Biochemist: The target is a DUF4123 domain-containing protein from Paraburkholderia, and the binder is a minibinder of 72 residues. Here are both sequences.
Target: MDSVRRFALVDCAVETPSIYRELLQRVELAGARSQCLFTNQREASLAHVGPWLIDVPEIEATRELFSWLMLIESKYPAISWLVAKVDFETLFAHLESQIDLMLPDGSRGMHRFWDPRAWSRFQRVLTMEQRVAFMGPVLEWKVALKGKTHQISRVDAECNLLEEIIYVDADA
Starting binder: MVEFKELKTENGAKLVFASEPVTEEQEDEVYDYAEENGLEPITDDEDIEYLQFVSKDEDNPTIIMAKRAPKQ

Structure prediction before any mutation:
Amino acid sequence: MDSVRRFALVDCAVETPSIYRELLQRVELAGARSQCLFTNQREASLAHVGPWLIDVPEIEATRELFSWLMLIESKYPAISWLVAKVDFETLFAHLESQIDLMLPDGSRGMHRFWDPRAWSRFQRVLTMEQRVAFMGPVLEWKVALKGKTHQISRVDAECNLLEEIIYVDADA
Amino acid sequence: MVEFKELKTENGAKLVFASEPVTEEQEDEVYDYAEENGLEPITDDEDIEYLQFVSKDEDNPTIIMAKRAPKQ
């Protein structure tokens, strides 16, 4: 019934002005489902610098979109790759619910998990219980930063995460 | 003058946040603080409610957040 599905989470704020416009054109050409996480938020007017969830199934129609996303990933810390067995709408609702973060003093902050740099640092800030809840229906969350790939996967349905860091030999 | 609070986690990360919302005039202080600590900005749009910065050094992860005061 539920098959494994591949999604991209794109931070349009990282490279202005062009990521947003090019993303929309390529998503349209591919016929890929997409939506800005800010759509139902106070920040809805900021879609052009906001986080976009993109359905990127492994099919021919999305081949060029996928290749472009990989190119952007190679140049900017703007792409996260997510794998889940739920549909787009279910994953979108989950991610949307994770935007607000409760700070230690009880005030609210913004959890910019769509920015790989912030996501990477927040893994060290959150407790294991918080990290499990944040993952929700996501089976695999992968980002590439500075020559390494950081991946977090569910080990089972209930309680455990596996963290893998794959270091690519940096020529830096 | 902006006052920052700091939380250091068991995992070695540091979360820093401004004690009160910052005014437009005070935003320069937040940028200066981040620069002095080797952090890079991840928000620039003045309509986004928070300024946020992250460490360039993944071995010493730091995040700064500052909520913007409403314009009057």
How does the starting design sit?

Structural biologist: It lays strands 1, 2, 4 and 5, plus the loops between them, across one face of the target. That face has a helix running from R117 to V125, strands around L103 and R108 to M110, and loops at R42 to V49 and P104 to D105. Much of it is positively charged. On the binder, F17 covers the target's L103, P104 and D105, I63 rests on R121 and F122, and Y50 lies over G109 and M110. Two acids form salt bridges, E49 with R42 and E58 with K148. Bear in mind that the structures are computed, and every shift in binding is a prediction, not a measurement.

Biochemist: Take two loop residues. I42 rests on the target's R117, and D47 on its L46. Is predicted binding enhanced by the I42A + D47E variant?

Structural biologist: No, it's predicted to be greatly diminished. The model no longer places the binder with confidence, so there are no new contacts to read. I42A strips away nonpolar bulk, which may leave that loop poorly anchored, but the two swaps aren't separated. The starting design stays the best so far.

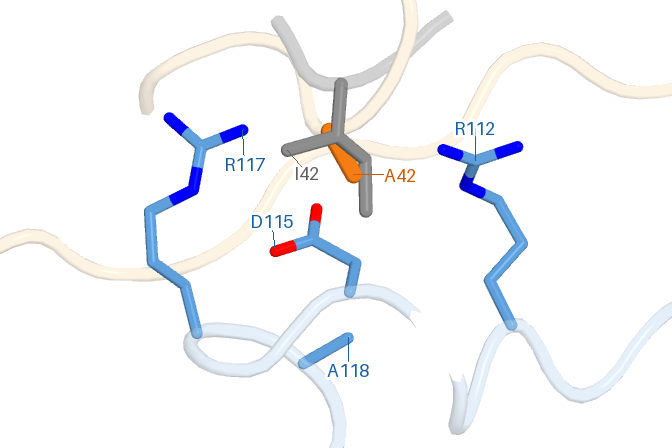
Close-up of I42A, with the old side chain in gray, the new one in orange and the target's R112, D115, R117 and A118 in blue. Only one of the repeated predictions is pictured each time, with dashes for its possible hydrogen bonds; the text follows the consensus of the predictions, so the two can differ.

Biochemist: Y31 is on the binder's helix, away from the target, while V54 on strand 4 grazes R117, A118 and R121. After Y31L + V54I, does predicted binding go down?

Structural biologist: No, it stays about level. L31 still has no steady contact with the target. I54 makes firmer contact with R117 and R121, but I42 loses its hold on R117. The gain and the loss may roughly cancel. Neither swap is kept.

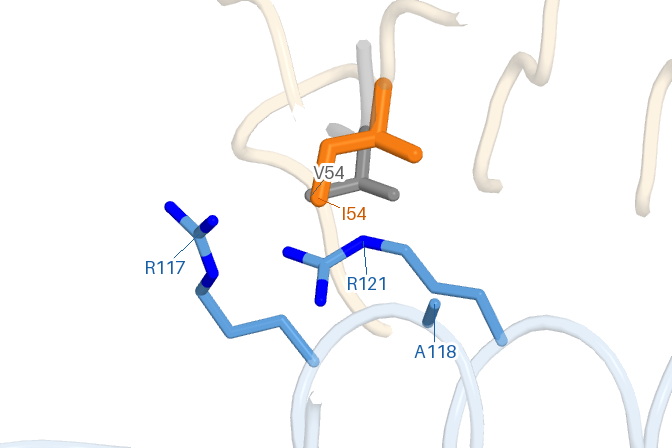
Close-up of V54I, with the target's R117, A118 and R121.

Biochemist: Now F17 on strand 2, over L103, P104 and D105, and E40 on strand 3, which only brushes R117. Would F17Y + E40P disrupt binding?

Structural biologist: Yes, severe disruption is predicted. Again there is no trustworthy placement, so the contacts can't say why. Proline has no backbone NH to give to a strand, so E40P is a reasonable suspect, though this variant alone can't prove it. The starting design remains the best.

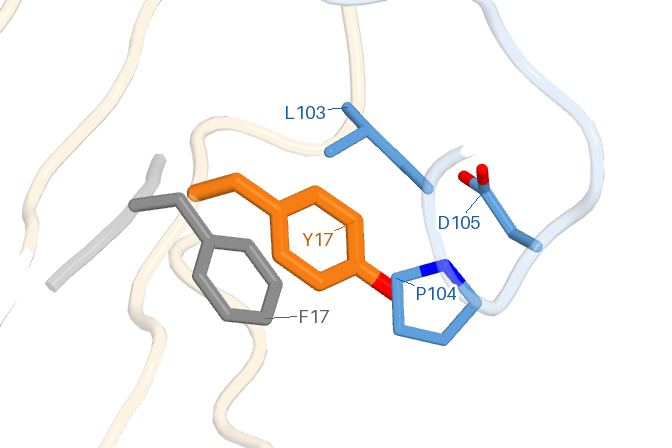
Close-up of F17Y in the variant that also carries E40P, with the target's L103, P104 and D105.

Biochemist: The same F17Y swap can be paired with P61A instead. P61 is in the loop before strand 5, against R121 and R124. Is binding lost with F17Y + P61A?

Structural biologist: No, it's gained, and the predicted gain is large. Y17 covers the same three target residues as F17 did, and A61 still touches R121 and R124. Elsewhere, K5 picks up a salt bridge with D105, while T9 and N11 lose hydrogen bonds to R124's backbone. Tyrosine keeps the aromatic ring and adds a hydroxyl, which may suit the more polar edge near D105. The credit can't be divided between the swaps, but F17Y is clearly tolerated here, which deepens the suspicion about E40P. Both swaps carry forward in the new best design so far.

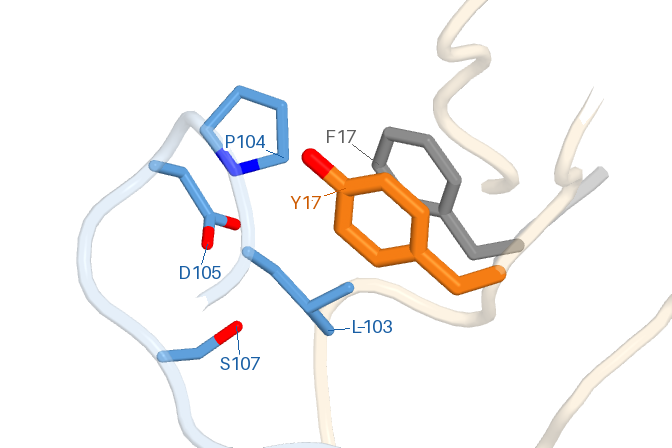
Close-up of F17Y in the variant that also carries P61A, with the target's L103, P104, D105 and S107.

Biochemist: Two conservative changes next. K14 on strand 2 skims V125, and E49 sits in a loop close to the target's own acid, E43. Does K14R + E49D enhance predicted binding?

Structural biologist: No, it's expected to be weaker. Both charges are kept, R14 still only skims V125, and D49 is still near E43. The listed contacts simply don't explain the drop. The best design so far is unchanged.

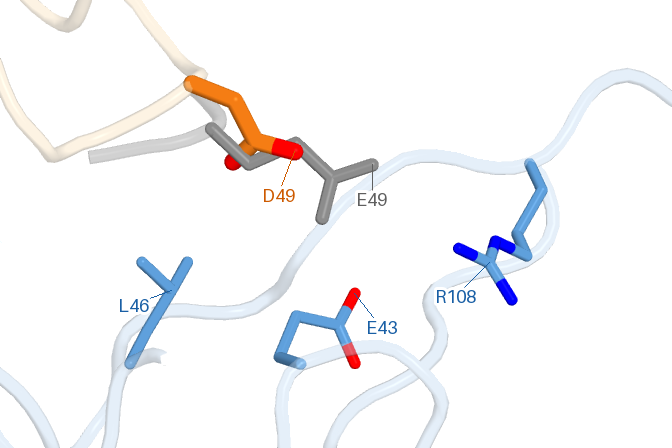
Close-up of E49D, with the target's E43, L46 and R108.

Biochemist: In the current best, D47 hydrogen-bonds to the target's H48, and M65 on strand 5 lies against G109 and M110. After D47T + M65L, does predicted binding go down?

Structural biologist: Yes, it goes down. T47 has no steady contact with the target at all, and L65 keeps G109 but gives up M110. K5 also loses its packing against D105. Less contact at both sites probably contributes, but nothing here says which swap costs more. Neither is carried forward.

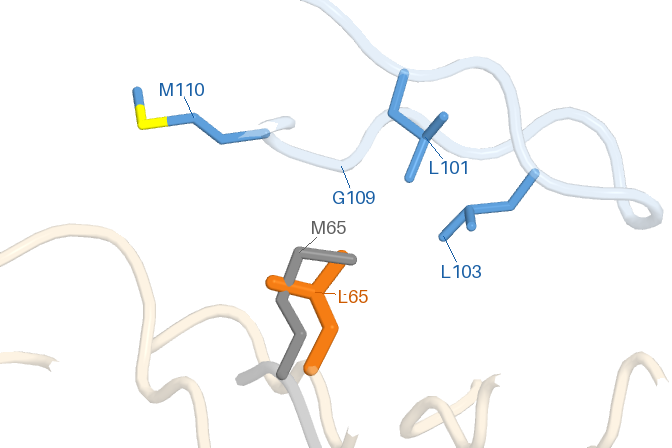
Close-up of M65L, with the target's L101, L103, G109 and M110.

Biochemist: What about arginine near the target's helix? D59 just reaches R124, and I63 rests on R121 and F122. Would D59R + I63R disrupt binding?

Structural biologist: Yes, the predicted disruption is severe, and the binder has no confident placement. Two new positive charges would face a patch that already holds R121 and R124, so repulsion is a likely cause. The best design so far keeps D59 and I63.

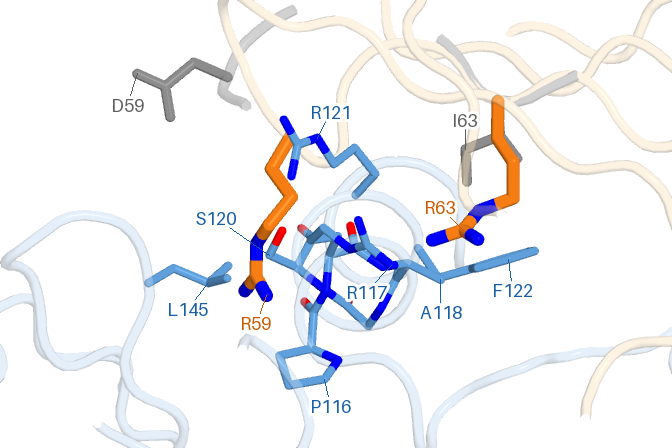
Close-up of I63R and D59R, with the variant laid onto the earlier design's pose and the target's P116, R117, A118, W119, S120, R121, F122 and L145 drawn.

Biochemist: Back to position 17, where Y17 covers L103, P104 and D105. At the same time, K67 on strand 5 sits near two like charges, R42 and R108. Is binding lost with Y17A + K67Y?

Structural biologist: Yes, a steep decline is predicted, and no reliable pose comes out. K67Y removes a like charge, yet that doesn't rescue the variant. Losing the large aromatic side chain at 17 is the likelier problem, although the pair was tried only together. Both swaps are dropped.

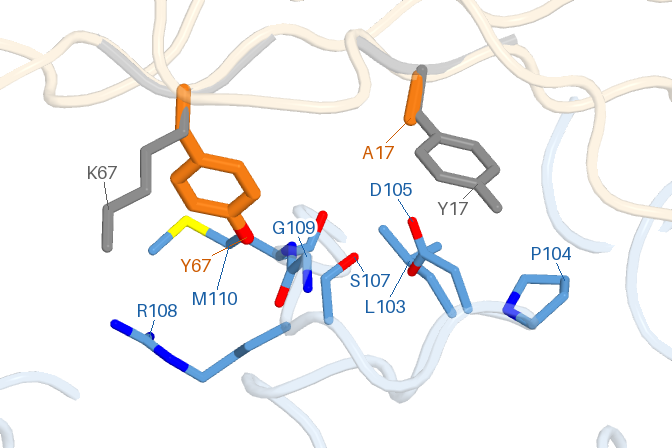
Close-up of Y17A and K67Y, with the variant laid onto the earlier design's pose and the target's L103, P104, D105, S107, R108, G109 and M110 drawn.

Biochemist: K5 on strand 1 pairs with D105, and Q52 on strand 4 hydrogen-bonds to M110's backbone while lying on R112. Is predicted binding enhanced by K5R + Q52V?

Structural biologist: No, it's essentially unaltered. R5 keeps both the packing and the salt bridge with D105, as you'd expect from another positive side chain. V52 loses the hydrogen bond but stays on R112, so that bond may matter little. The best design so far stands.

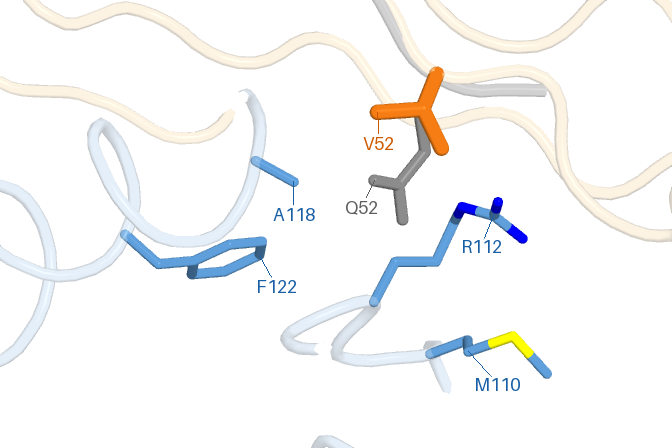
Close-up of Q52V, with the target's M110, R112, A118 and F122.

Biochemist: D44 is a loop residue with no steady target contact, and K67 still sits near R42 and R108. After D44Y + K67R, does predicted binding go down?

Structural biologist: No, it goes up instead, by a plain margin. Y44 reaches A13 and V14 on the target and hydrogen-bonds to R117. R67 remains close to R108 but no longer to R42. Some polar contacts disappear, including D47's hydrogen bond to H48. The new tyrosine contacts may help, but the two swaps aren't separated. Both carry forward, giving a new best design so far.

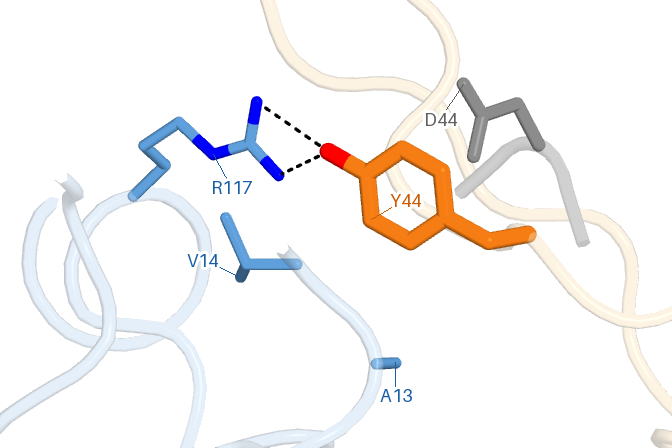
Close-up of D44Y, with the target's A13, V14 and R117.

Biochemist: The binder has its own A13, on strand 2 against R124 and V125. Would A13S + Y44L disrupt binding?

Structural biologist: No, binding is predicted to be about the same. S13 stays on R124 but leaves V125. L44 loses every steady contact Y44 had made, including the hydrogen bond to R117. So those tyrosine contacts may count for less than they seem to, unless S13 or the new contacts from E58 and R67 make up for them. The best design so far keeps A13 and Y44.

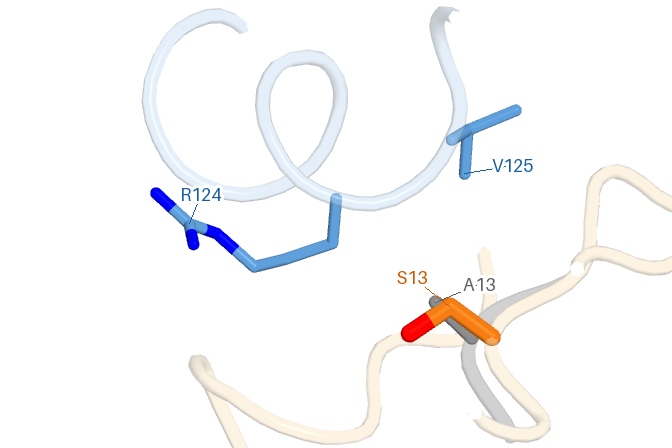
Close-up of A13S, with the target's R124 and V125.

Biochemist: Now a long, charged side chain at the same place, together with a loop change. K56 makes hydrogen bonds through its backbone to R121 and K146. Is binding lost with A13K + K56A?

Structural biologist: Yes, a large decline is predicted. K13 still touches R124 and V125, A56 loses the bond to K146, and Y44 comes away from V14. Lysine beside R124 puts two positive charges together, which plausibly hurts, but K56A may share the blame. Neither swap is kept.

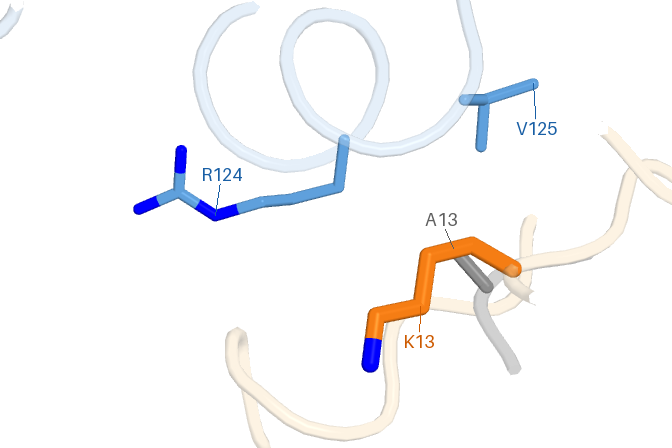
Close-up of A13K, with the target's R124 and V125.

Biochemist: Suppose we trade packing for charge pairs. Y17 covers L103, P104 and D105, and A61 sits on R121 and R124. Does Y17R + A61E enhance predicted binding?

Structural biologist: No, it's predicted to be diminished. R17 does form a salt bridge with D105 and a hydrogen bond to S107, and E61 pairs with R124. But R17 gives up L103 and P104, and E61 gives up R121. The new charge pairs probably don't repay the lost packing. Y17 and A61 stay in the best design so far.

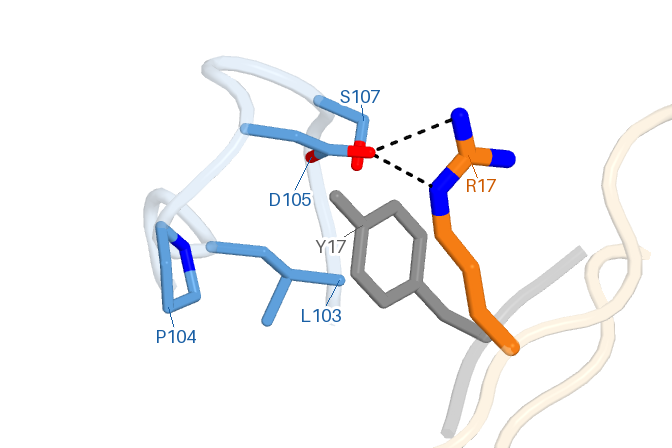
Close-up of Y17R, with the target's L103, P104, D105 and S107.

Biochemist: Let's remove the side chain at 13 altogether, and the positive charge at 67 near R108. After A13G + R67Q, does predicted binding go down?

Structural biologist: No, it stays about level. G13 bonds backbone to backbone with R124, and T9 gains hydrogen bonds to the backbones of R124 and V125, while K5 loses its packing on D105. Q67 only brushes R108. These modest gains and losses may offset each other. The best design so far doesn't change.

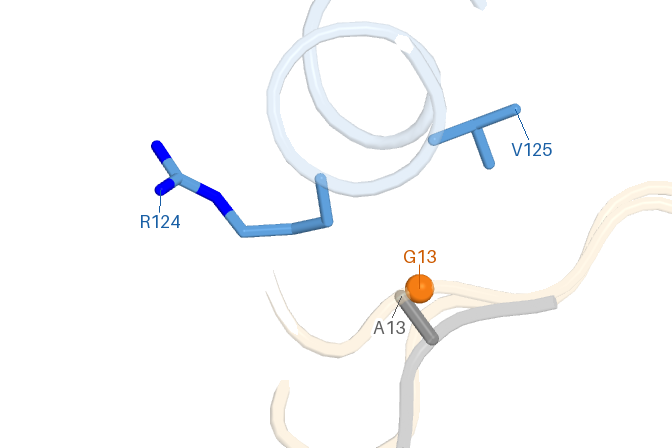
Close-up of A13G, with the target's R124 and V125.

Biochemist: E58, in the loop before strand 5, forms salt bridges with R121 and K148. K14 still just skims V125. Would K14I + E58R disrupt binding?

Structural biologist: Yes, severe disruption is predicted, with no confident placement. E58R turns attraction into likely repulsion, facing R121 and K148 with another positive charge. K14I is an unseparated partner, though K14 had little contact to lose. E58 and K14 remain.

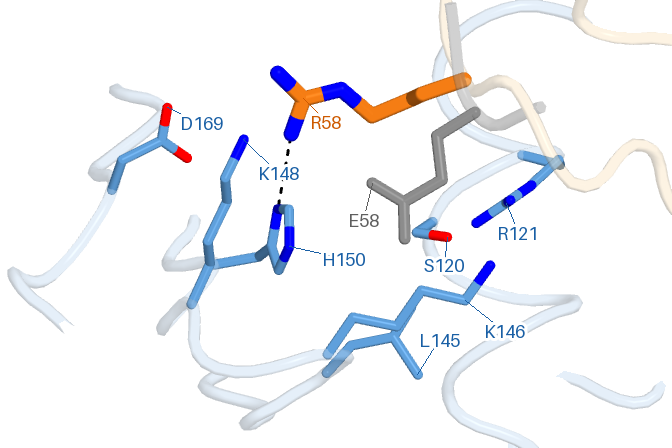
Close-up of E58R, with the target's S120, R121, L145, K146, K148, H150 and D169.

Biochemist: Two ring swaps on the central strands. Y50 hydrogen-bonds to R108 and covers R108, G109 and M110, while I63 rests on R121 and F122. Is binding lost with Y50H + I63F?

Structural biologist: Yes, a large decline is predicted. H50 keeps G109 and M110 but loses both its packing on R108 and the hydrogen bond to it. F63 keeps F122, moves onto A118 and leaves R121. The weaker hold on R108 and R121 may explain the drop, without showing which swap matters more. Both are set aside.

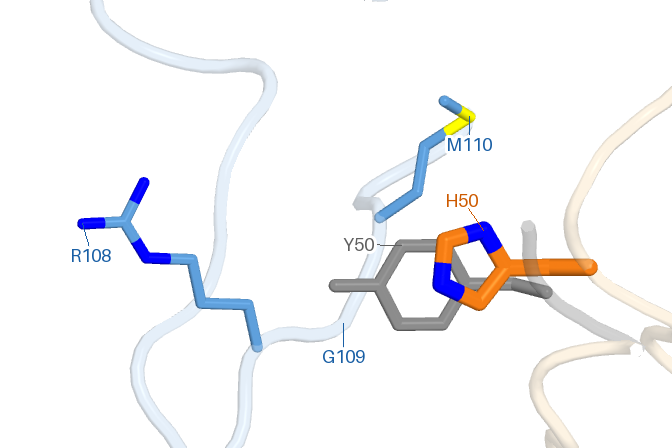
Close-up of Y50H, with the target's R108, G109 and M110.

Biochemist: L7 on strand 1 lies against P104, and S19 in a loop grazes D105 and S107. Is predicted binding enhanced by L7A + S19N?

Structural biologist: No, it's predicted to be much weaker. A7 still touches P104 and N19 still grazes D105, but K5 loses its packing there. Alanine offers far less nonpolar surface than leucine, which is the likelier cost, though S19N was not tested apart from it. The best design so far keeps L7 and S19.

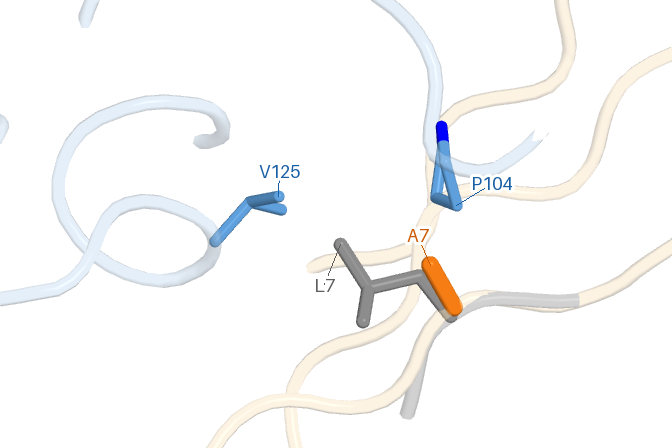
Close-up of L7A, with the target's P104 and V125.

Biochemist: So which design comes out on top?

Structural biologist: The one carrying F17Y + P61A and then D44Y + K67R. It is predicted to bind far better than the starting design, and its interface is modelled with confidence.
Final binder: MVEFKELKTENGAKLVYASEPVTEEQEDEVYDYAEENGLEPITYDEDIEYLQFVSKDEDNATIIMARRAPKQ

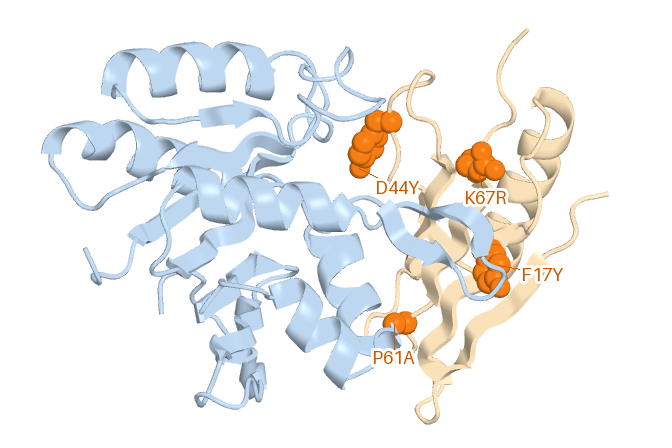
The whole final complex, with the target in pale blue, the binder in pale orange and the side chains that differ from the start shown as orange spheres.

Biochemist: What does this target want from a binder, then?

Structural biologist: The predictions favor matching a greasy, positively charged surface in three ways.

First, nonpolar and aromatic cover. Position 17 favors a large aromatic over L103 and P104; tyrosine is in the best design, while alanine and arginine each came with a loss. Keep leucine at 7 on P104, tyrosine at 50 on R108 to M110, and isoleucine at 63 on R121 and F122. The evidence at all of these comes from paired swaps, so it is suggestive.

Second, charge that complements the target. An acid at 58 suits R121 and K148, and either lysine or arginine at 5 suits D105. Avoid adding positive charge at 58, 59 or 63, near the target's arginines and lysines.

Third, small residues where the fit is close. Position 13 accepts alanine, serine or glycine, but lysine came with a large loss. Alanine at 61 arrived with a large gain, and glutamate there with a loss.

Some positions look forgiving: glutamine or valine at 52, valine or isoleucine at 54. Tyrosine at 44 and arginine at 67 arrived with an improvement, yet leucine and glutamine there did about as well in other pairs, so their value stays open. I would also leave 42, 47, 49 and 65 alone, and keep proline out of position 40. Whether any of these designs really binds is still unknown.